The starting design was an antibody Fv, made of heavy (HC) and light (LC) variable domains, that sat with its loops against the strands and adjoining loops of a bacterial alanine–glyoxylate transaminase. All structures and outcomes described here were predicted by computation, and none was measured in an assay.

Target sequence: MDQNGEHLFTGLRELRERHRLIGDVRGSGLMIGCELVTDIGTRQPATQQTAQLIQLCRERGVLIGKGGVDGSVLRIKPPYCITRDDADQILQAIDESLTGLEAVV

Starting design: VH: EVQLVESGGGLIQPGGSLRLSCSASEFTFSSYAMTWVRQAPGKGLEWVSIIVPGGIAEYADSVKGRFSISRDDSRNTLYLQMNSLRAEDTAVYYCARKKEYIENGNYISYLDIWGQGTMVTVSS VL: QSALTQPPSASGSPGQSVTISCTGTRSDAGDFDYISWYQQHPGKAPKLIISEYSKRASGVPARFSGSKSGNRASLTVSGLQTEDEADYYCSSTFFGTAGEVFGTGTKVTVL

This is the structural model for those sequences.
Amino acid sequence: MDQNGEHLFTGLRELRERHRLIGDVRGSGLMIGCELVTDIGTRQPATQQTAQLIQLCRERGVLIGKGGVDGSVLRIKPPYCITRDDADQILQAIDESLTGLEAVV
Amino acid sequence: EVQLVESGGGLIQPGGSLRLSCSASEFTFSSYAMTWVRQAPGKGLEWVSIIVPGGIAEYADSVKGRFSISRDDSRNTLYLQMNSLRAEDTAVYYCARKKEYIENGNYISYLDIWGQGTMVTVSS
Amino acid sequence: QSALTQPPSASGSPGQSVTISCTGTRSDAGDFDYISWYQQHPGKAPKLIISEYSKRASGVPARFSGSKSGNRASLTVSGLQTEDEADYYCSSTFFGTAGEVFGTGTKVTVL
């Protein structure tokens, strides 16, 4: 894992501390999986929220995909020549999009 | 037309070393992640290693620390350096091209082009 | 747990259909992404036949089809022909990995 890929991975793990939708973050600088859950205790998959998050990130200029049987795992592949600014853009888009999804009506 | 051709297999004693090569043709090699997959005689397929454009690599736990994947984009060639070989490393080794993309929000990947394989036998 | 499980064998007569399952296991979240299928004739390299659960690769006959139901993917070979005798593997990537995971493999015999 290169230095900027480690920054992205660490940043996603830090986002978990601020966002209850993030149930787990695994992987490496080549591919990071970020599982979203609607309840941390039961780890119920956040299928709808994952689809919405991907759309919100796209609106912020960040393309990420989803996987997993229930479609609740973000598949975040860092650009092969990722810069620190690229990693920060990805982290910011995810953070802002999750904040929007977690907002109370 | 698009081809991957492996070479460098052979018979080697336990503890020995061997270097496999995979020559690519008819596509932009430098743009693709490349993979080694092996198959022990009579057994299934087992992922061994991947190297992406830019040279970052990952390995299966069974080979980590012993095998080293590399690429030379100027020669369109993928390599696998195999050290400290064991009997369980006996297999046909295939190189394969990984195709991956996002479509309708879904991450998609698969191995779309495979070489014919090269046999590595580790035996006393 | 993280393995993709396939039946070890299946058989059919020419003209019949054979269906092969590929099942992942996970108790709390999906283990794998989209499933691909590979065909391998004896002594030959694997060849991609299906991606994205159901999308045929270029040049693959329409008698090969794929589907998904929950954590199960299926490959169906209809109108079975003698050249369909081969080993078949499903494959995917798992949560947090960059490498492929292959199913246990199914030998299809044409009777």

Numbering runs sequentially along each chain and follows no antibody scheme. In the starting pose, CDR-H3 lay along the target strand carrying Lys66, to whose backbone HC Gly105 and HC Tyr107 were hydrogen bonded, while HC Glu100 paired with target Lys77. CDR-H2 covered target Leu30 and Tyr80. In CDR-L1, LC Asp33 formed a salt bridge with target Arg75, and in CDR-L3, LC Phe95 rested on the strands around target Arg26 and Glu35.

The first variant combined HC N106D with HC Y107W and was less likely to bind than the start, by the model. HC Asp106 turned a hydrogen bond with target Lys66 into a salt bridge. The larger ring of HC Trp107 stayed on target Met31 and Arg75 but exchanged Gly65 for Lys77, and HC Val52 came away from target Tyr80. Neither swap could be blamed individually, and both were dropped.

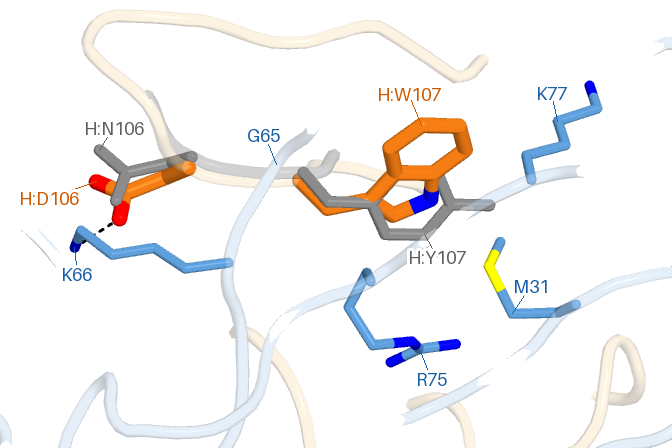
HC Y107W and HC N106D near target Met31, Gly65, Lys66, Arg75 and Lys77, with old side chains in gray, new ones in orange and target residues in blue. Throughout, dashed lines are the polar contacts of just the one model drawn; the text counts only contacts that most of the models share.

LC A98K, in CDR-L3, also lowered the modelled likelihood of binding. The alanine had rested against target Leu30, whereas the lysine found no stable partner. A positive charge was probably a poor match for a surface that already carried Arg75 and Lys77.

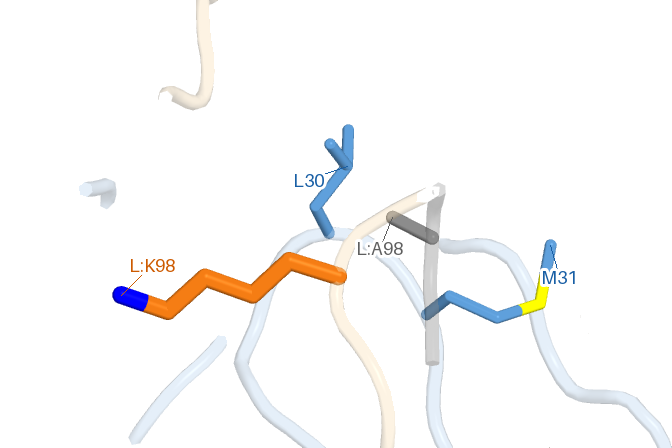
LC A98K beside target Leu30 and Met31.

With HC G105K and LC G96T together, the model judged binding far less likely. It could not place this variant reliably, so the new contacts were unknown. HC Gly105 had bonded to the backbone of target Lys66, and LC Gly96 had only grazed target Arg26, Gly27, Met31 and Arg75. Crowding at either glycine, or repulsion between the new lysine and nearby target Arg58, may have contributed.

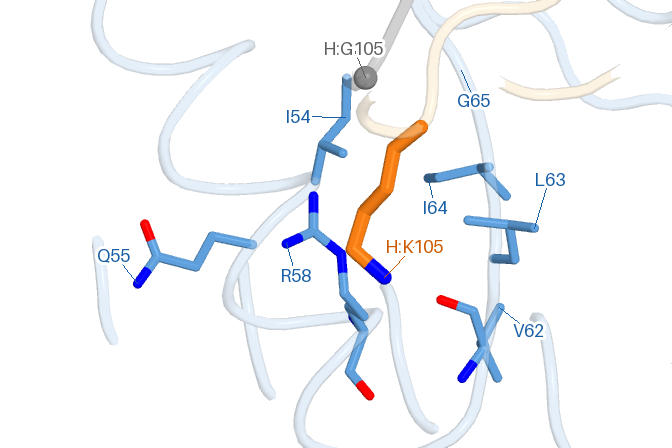
HC G105K, laid onto the starting pose, near target Ile54, Gln55, Arg58 and Val62 to Gly65.

HC G105D made the design more likely to bind, according to the model. The aspartate kept the backbone bond to target Lys66 and reached a neighbouring helix, where it packed against Ile54 and formed a salt bridge with Arg58. This charge pair plausibly outweighed the loss of contact between HC Tyr107 and target Gly65. The variant became the running best.

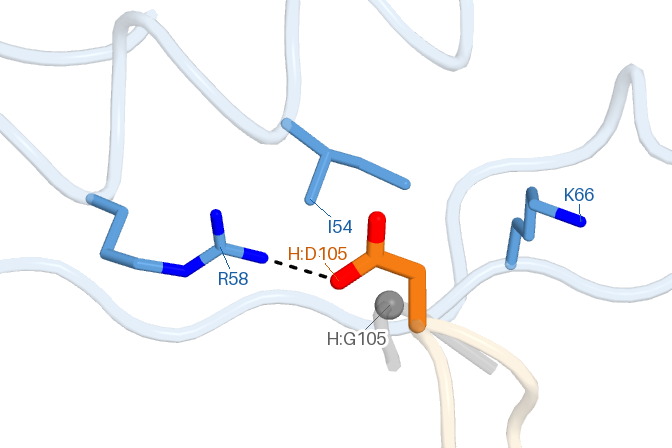
HC G105D with target Ile54, Arg58 and Lys66.

Adding LC F95W and LC A98D raised the predicted chance of binding over that of the running best. The tryptophan covered the same target residues as the phenylalanine (Asp24, Arg26, Gly33, Glu35 and Val73) and extended to Arg75. LC Asp98 formed a salt bridge with target Lys77, where the alanine had by then held no lasting contact. Nearby, LC Asp31 paired with target Arg26 and LC Gly96 gained a backbone bond to target Ser28, although HC Val52 lost its packing. The gain could not be divided between the swaps, and both were carried forward.

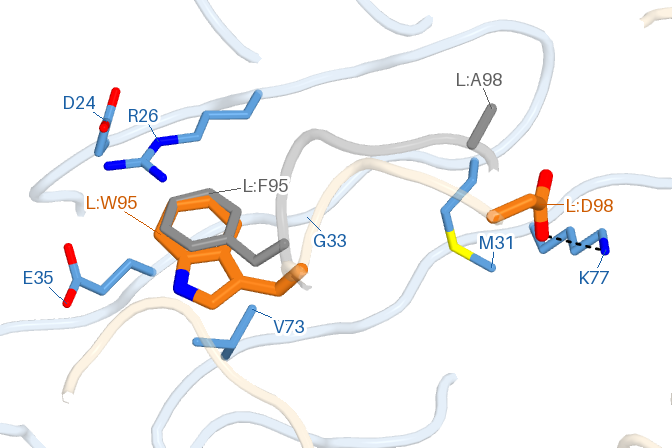
LC F95W and LC A98D among target Asp24, Arg26, Met31, Gly33, Glu35, Val73 and Lys77.

HC D105S left the design far less likely to bind, by the model. Serine preserved the packing on target Ile54 and the backbone bond to Lys66, but the salt bridge with Arg58 disappeared. This suggested that the value of the aspartate lay mainly in its charge, and it was retained.

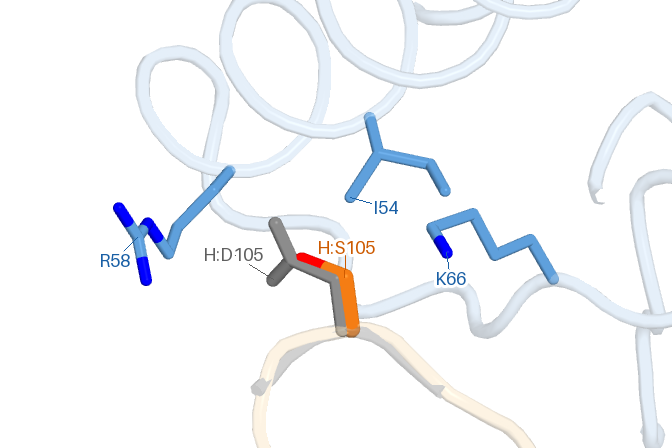
HC D105S with target Ile54, Arg58 and Lys66.

For HC A33D, in CDR-H1, the model found binding more likely. The alanine had made no consistent contact, whereas the aspartate formed a salt bridge with target Lys77. It may also have offset the positive charge of HC Lys98, which now lay close to that same lysine. HC Glu58 gained a hydrogen bond to the backbone of target Gly29. The swap joined the running best.

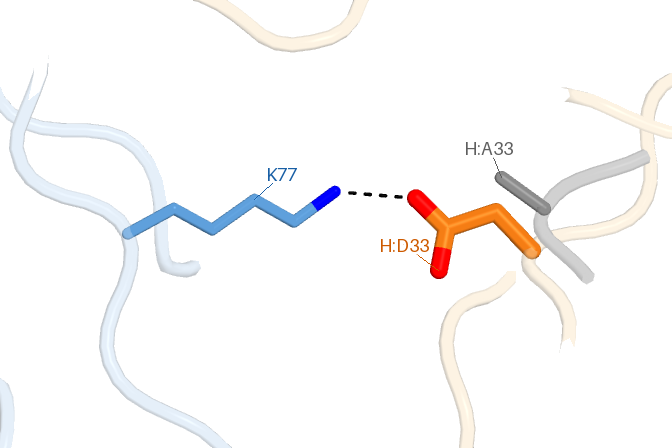
HC A33D facing target Lys77.

Pairing HC I56E with LC T97G left the modelled likelihood of binding about unchanged. In CDR-H2, the isoleucine had packed against target Met1, Gly29 and Leu30; the glutamate held on to Leu30 but sat beside the like charge of Asp2. LC Gly97 gave up the threonine's contacts with target Ser28 and Arg75, and other contacts with Ser28 and Gly29 were lost as well. The contacts did not explain why this cost so little, and neither swap was kept.

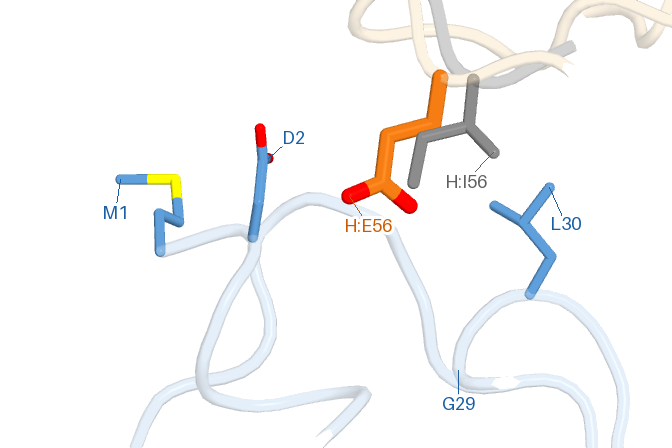
HC I56E near target Met1, Asp2, Gly29 and Leu30.

The model rated LC D33I less likely to bind than the running best. The aspartate had formed a salt bridge with target Arg75 and a hydrogen bond to the backbone of Gly68. Isoleucine packed against Gly67 and Arg75 but could supply neither polar interaction, and packing was apparently a poor substitute.

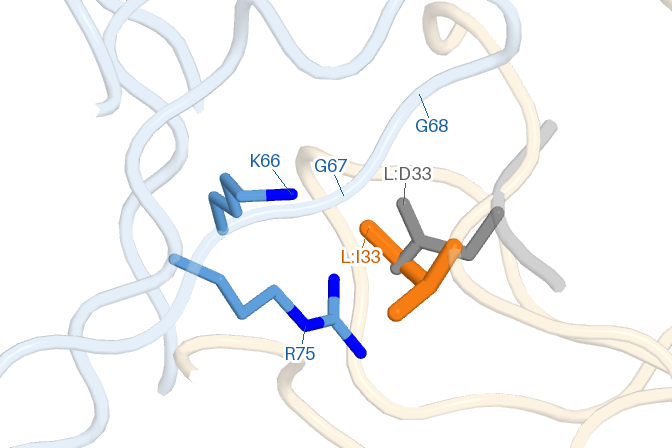
LC D33I with target Lys66, Gly67, Gly68 and Arg75.

A variant carrying LC D28F and LC G96V likewise had a lower predicted chance of binding. LC Phe28 reached target Val69 from a position that had lacked a regular partner. LC Val96 pressed against target Arg26, and the glycine's backbone bond to Ser28 was lost. A branched side chain may have displaced CDR-L3, although this variant did not separate the two swaps.

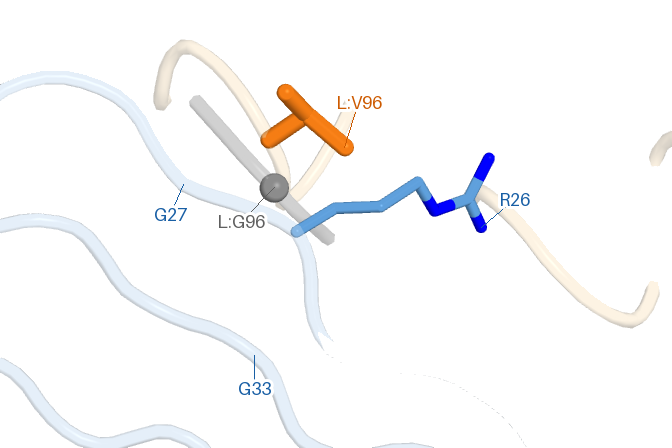
LC G96V beside target Arg26, Gly27 and Gly33.

LC F32Y made binding neither more nor less likely to any clear degree, by the model. Both residues held target Val69 through a backbone hydrogen bond, so the added hydroxyl presumably had little to act on. The phenylalanine stayed.

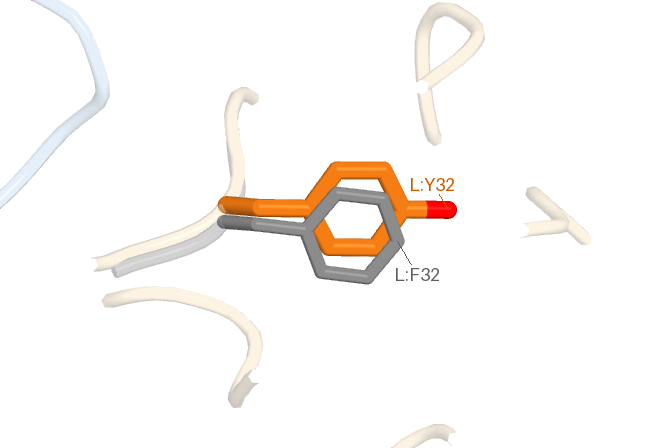
LC F32Y, with no target residue close enough to be drawn.

LC G96T, this time on its own, was computed to be less likely to bind. Like valine, threonine packed against target Arg26 and lost the backbone bond to Ser28, and HC Glu58 also let go of Ser28. The lack of a side chain seemed to be what allowed glycine to approach this target loop so closely. The drop was smaller than when the swap accompanied HC G105K, though the surrounding design had changed in between.

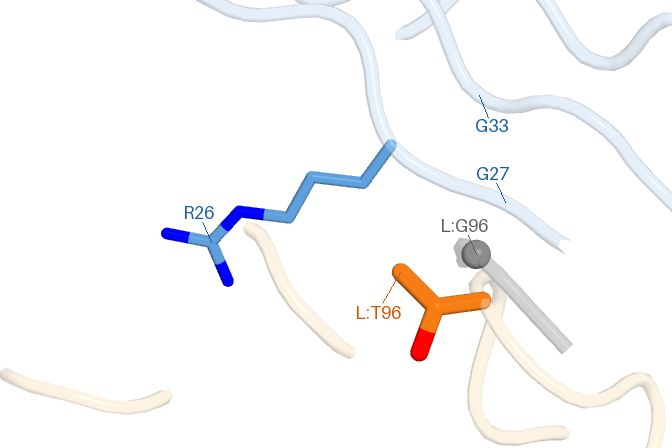
LC G96T beside target Arg26, Gly27 and Gly33.

After LC Y34F, the design was about as likely to bind as before, in the model's estimate. The tyrosine had only brushed target Lys66 and Gly67, and the phenylalanine brushed Lys66, so the hydroxyl appeared dispensable. HC Glu58 again lost target Ser28, which suggested that this contact mattered little by itself. The swap was not adopted.

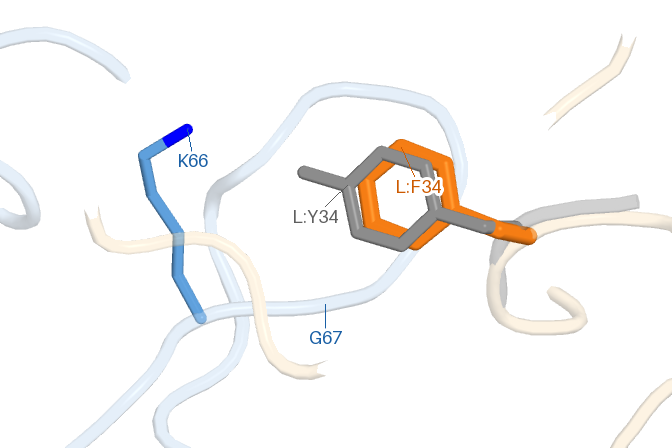
LC Y34F near target Lys66 and Gly67.

LC W95R sharply reduced the predicted likelihood of binding. Arginine formed a salt bridge with target Glu35, but it lay close to the like charge of Arg26 and gave up the tryptophan's broad packing across the strands. The neighbouring backbone bond from LC Gly96 to target Ser28 vanished too. The new charge pair apparently could not replace a flat aromatic ring.

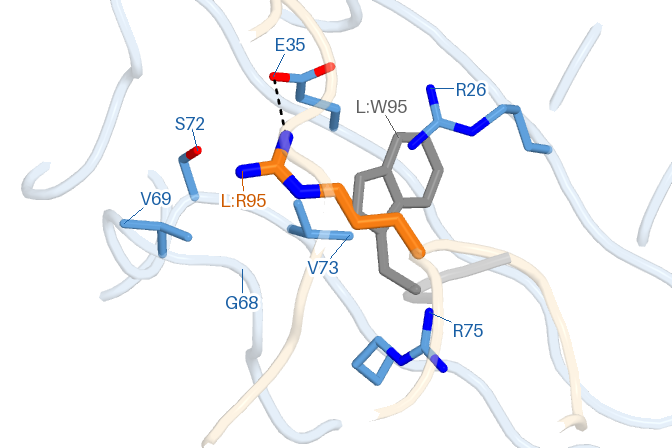
LC W95R among target Arg26, Glu35, Gly68, Val69, Ser72, Val73 and Arg75.

Together, HC I56P and LC G96R gave a variant that the model considered less likely to bind. The proline kept only a glancing contact with target Leu30, losing Met1 and Gly29. LC Arg96 lost the backbone bond to target Ser28 and placed a positive charge against Arg26, while LC Trp95 slipped off target Asp24. The result fitted a preference for glycine at LC position 96, but the proline may have shared the blame.

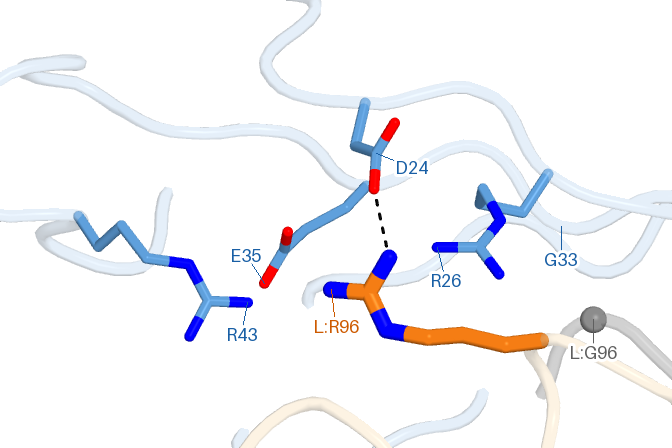
LC G96R near target Asp24, Arg26, Gly33, Glu35 and Arg43.

HC V52T had little effect on the modelled chance of binding. Threonine has nearly the shape of valine and packed against target Leu30 just as valine had, with no new hydrogen bond to the target. The running best was left as it was.

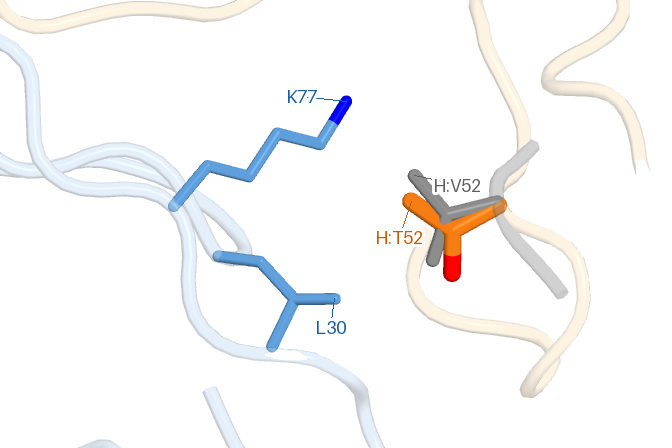
HC V52T with target Leu30 and Lys77.

Combining HC I56E with HC E100D produced a variant roughly as likely to bind as the running best, by the model. HC Glu56 packed against target Met1, Asp2 and Leu30, and its hydrogen bond to the backbone of Asp2 may have balanced the repulsion between their side chains. The shorter HC Asp100 kept the salt bridge with target Lys77 but not the glutamate's packing against it. Neither swap was carried forward.

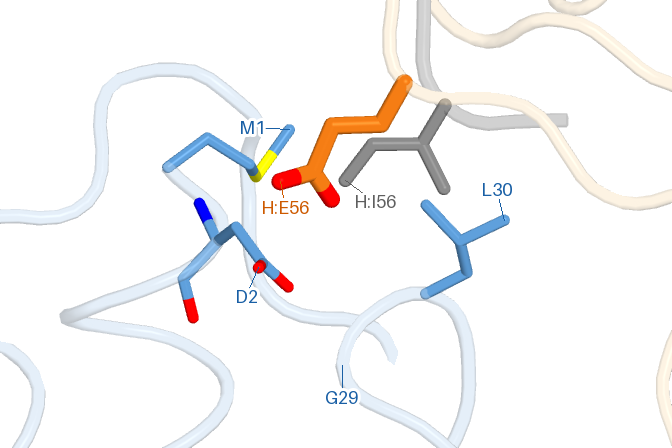
HC I56E near target Met1, Asp2, Gly29 and Leu30.

Binding became less likely in the model with LC D33G. Glycine made no stable contact, forfeiting the salt bridge with target Arg75 and the hydrogen bond to Gly68, and a new bond from LC Thr93 to that arginine did not make up the loss. Taken with the isoleucine variant, this pointed to the carboxylate as the useful feature.

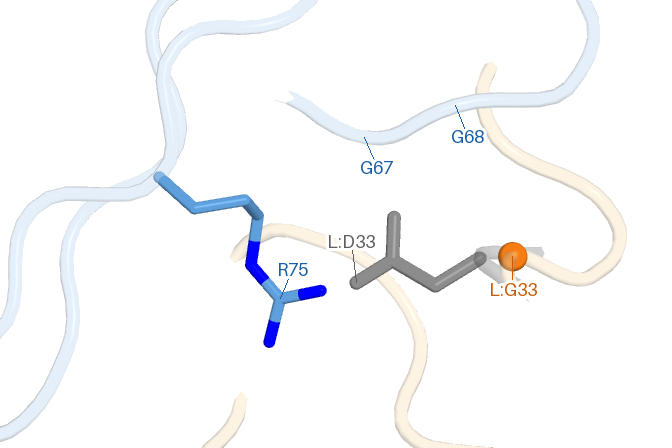
LC D33G with target Gly67, Gly68 and Arg75.

The best design overall carried HC A33D, HC G105D, LC F95W and LC A98D. By the model, it was far more likely to bind than the start, and its interface was predicted with confidence.

Final design: VH: EVQLVESGGGLIQPGGSLRLSCSASEFTFSSYDMTWVRQAPGKGLEWVSIIVPGGIAEYADSVKGRFSISRDDSRNTLYLQMNSLRAEDTAVYYCARKKEYIENDNYISYLDIWGQGTMVTVSS VL: QSALTQPPSASGSPGQSVTISCTGTRSDAGDFDYISWYQQHPGKAPKLIISEYSKRASGVPARFSGSKSGNRASLTVSGLQTEDEADYYCSSTFWGTDGEVFGTGTKVTVL

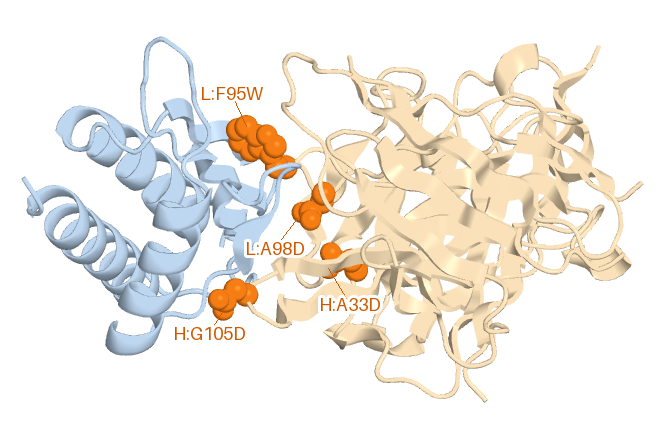
The whole final complex, with the target in pale blue, the binder in pale orange and the side chains that differ from the start as orange spheres.

Against this target, the predictions favored acidic side chains placed opposite its basic residues: HC Asp105 at Arg58, LC Asp33 at Arg75, and HC Asp33 at Lys77, which LC Asp98 and an acid at HC position 100 also engaged. They favored a large aromatic ring at LC position 95, lying across the strands between target Arg26 and Val73, and glycine at LC position 96, next to target Ser28. Backbone bonds from CDR-H3 to target Lys66 and packing by CDR-H2 on target Leu30 completed the core of the modelled interface. Conservative swaps at HC position 52 and LC positions 32 and 34 were tolerated without benefit, as were both variants with glutamate at HC position 56. The predictions argued against removing the acids that faced Arg58 and Arg75, adding a side chain at LC position 96, or bringing lysine or arginine up to this largely positive surface.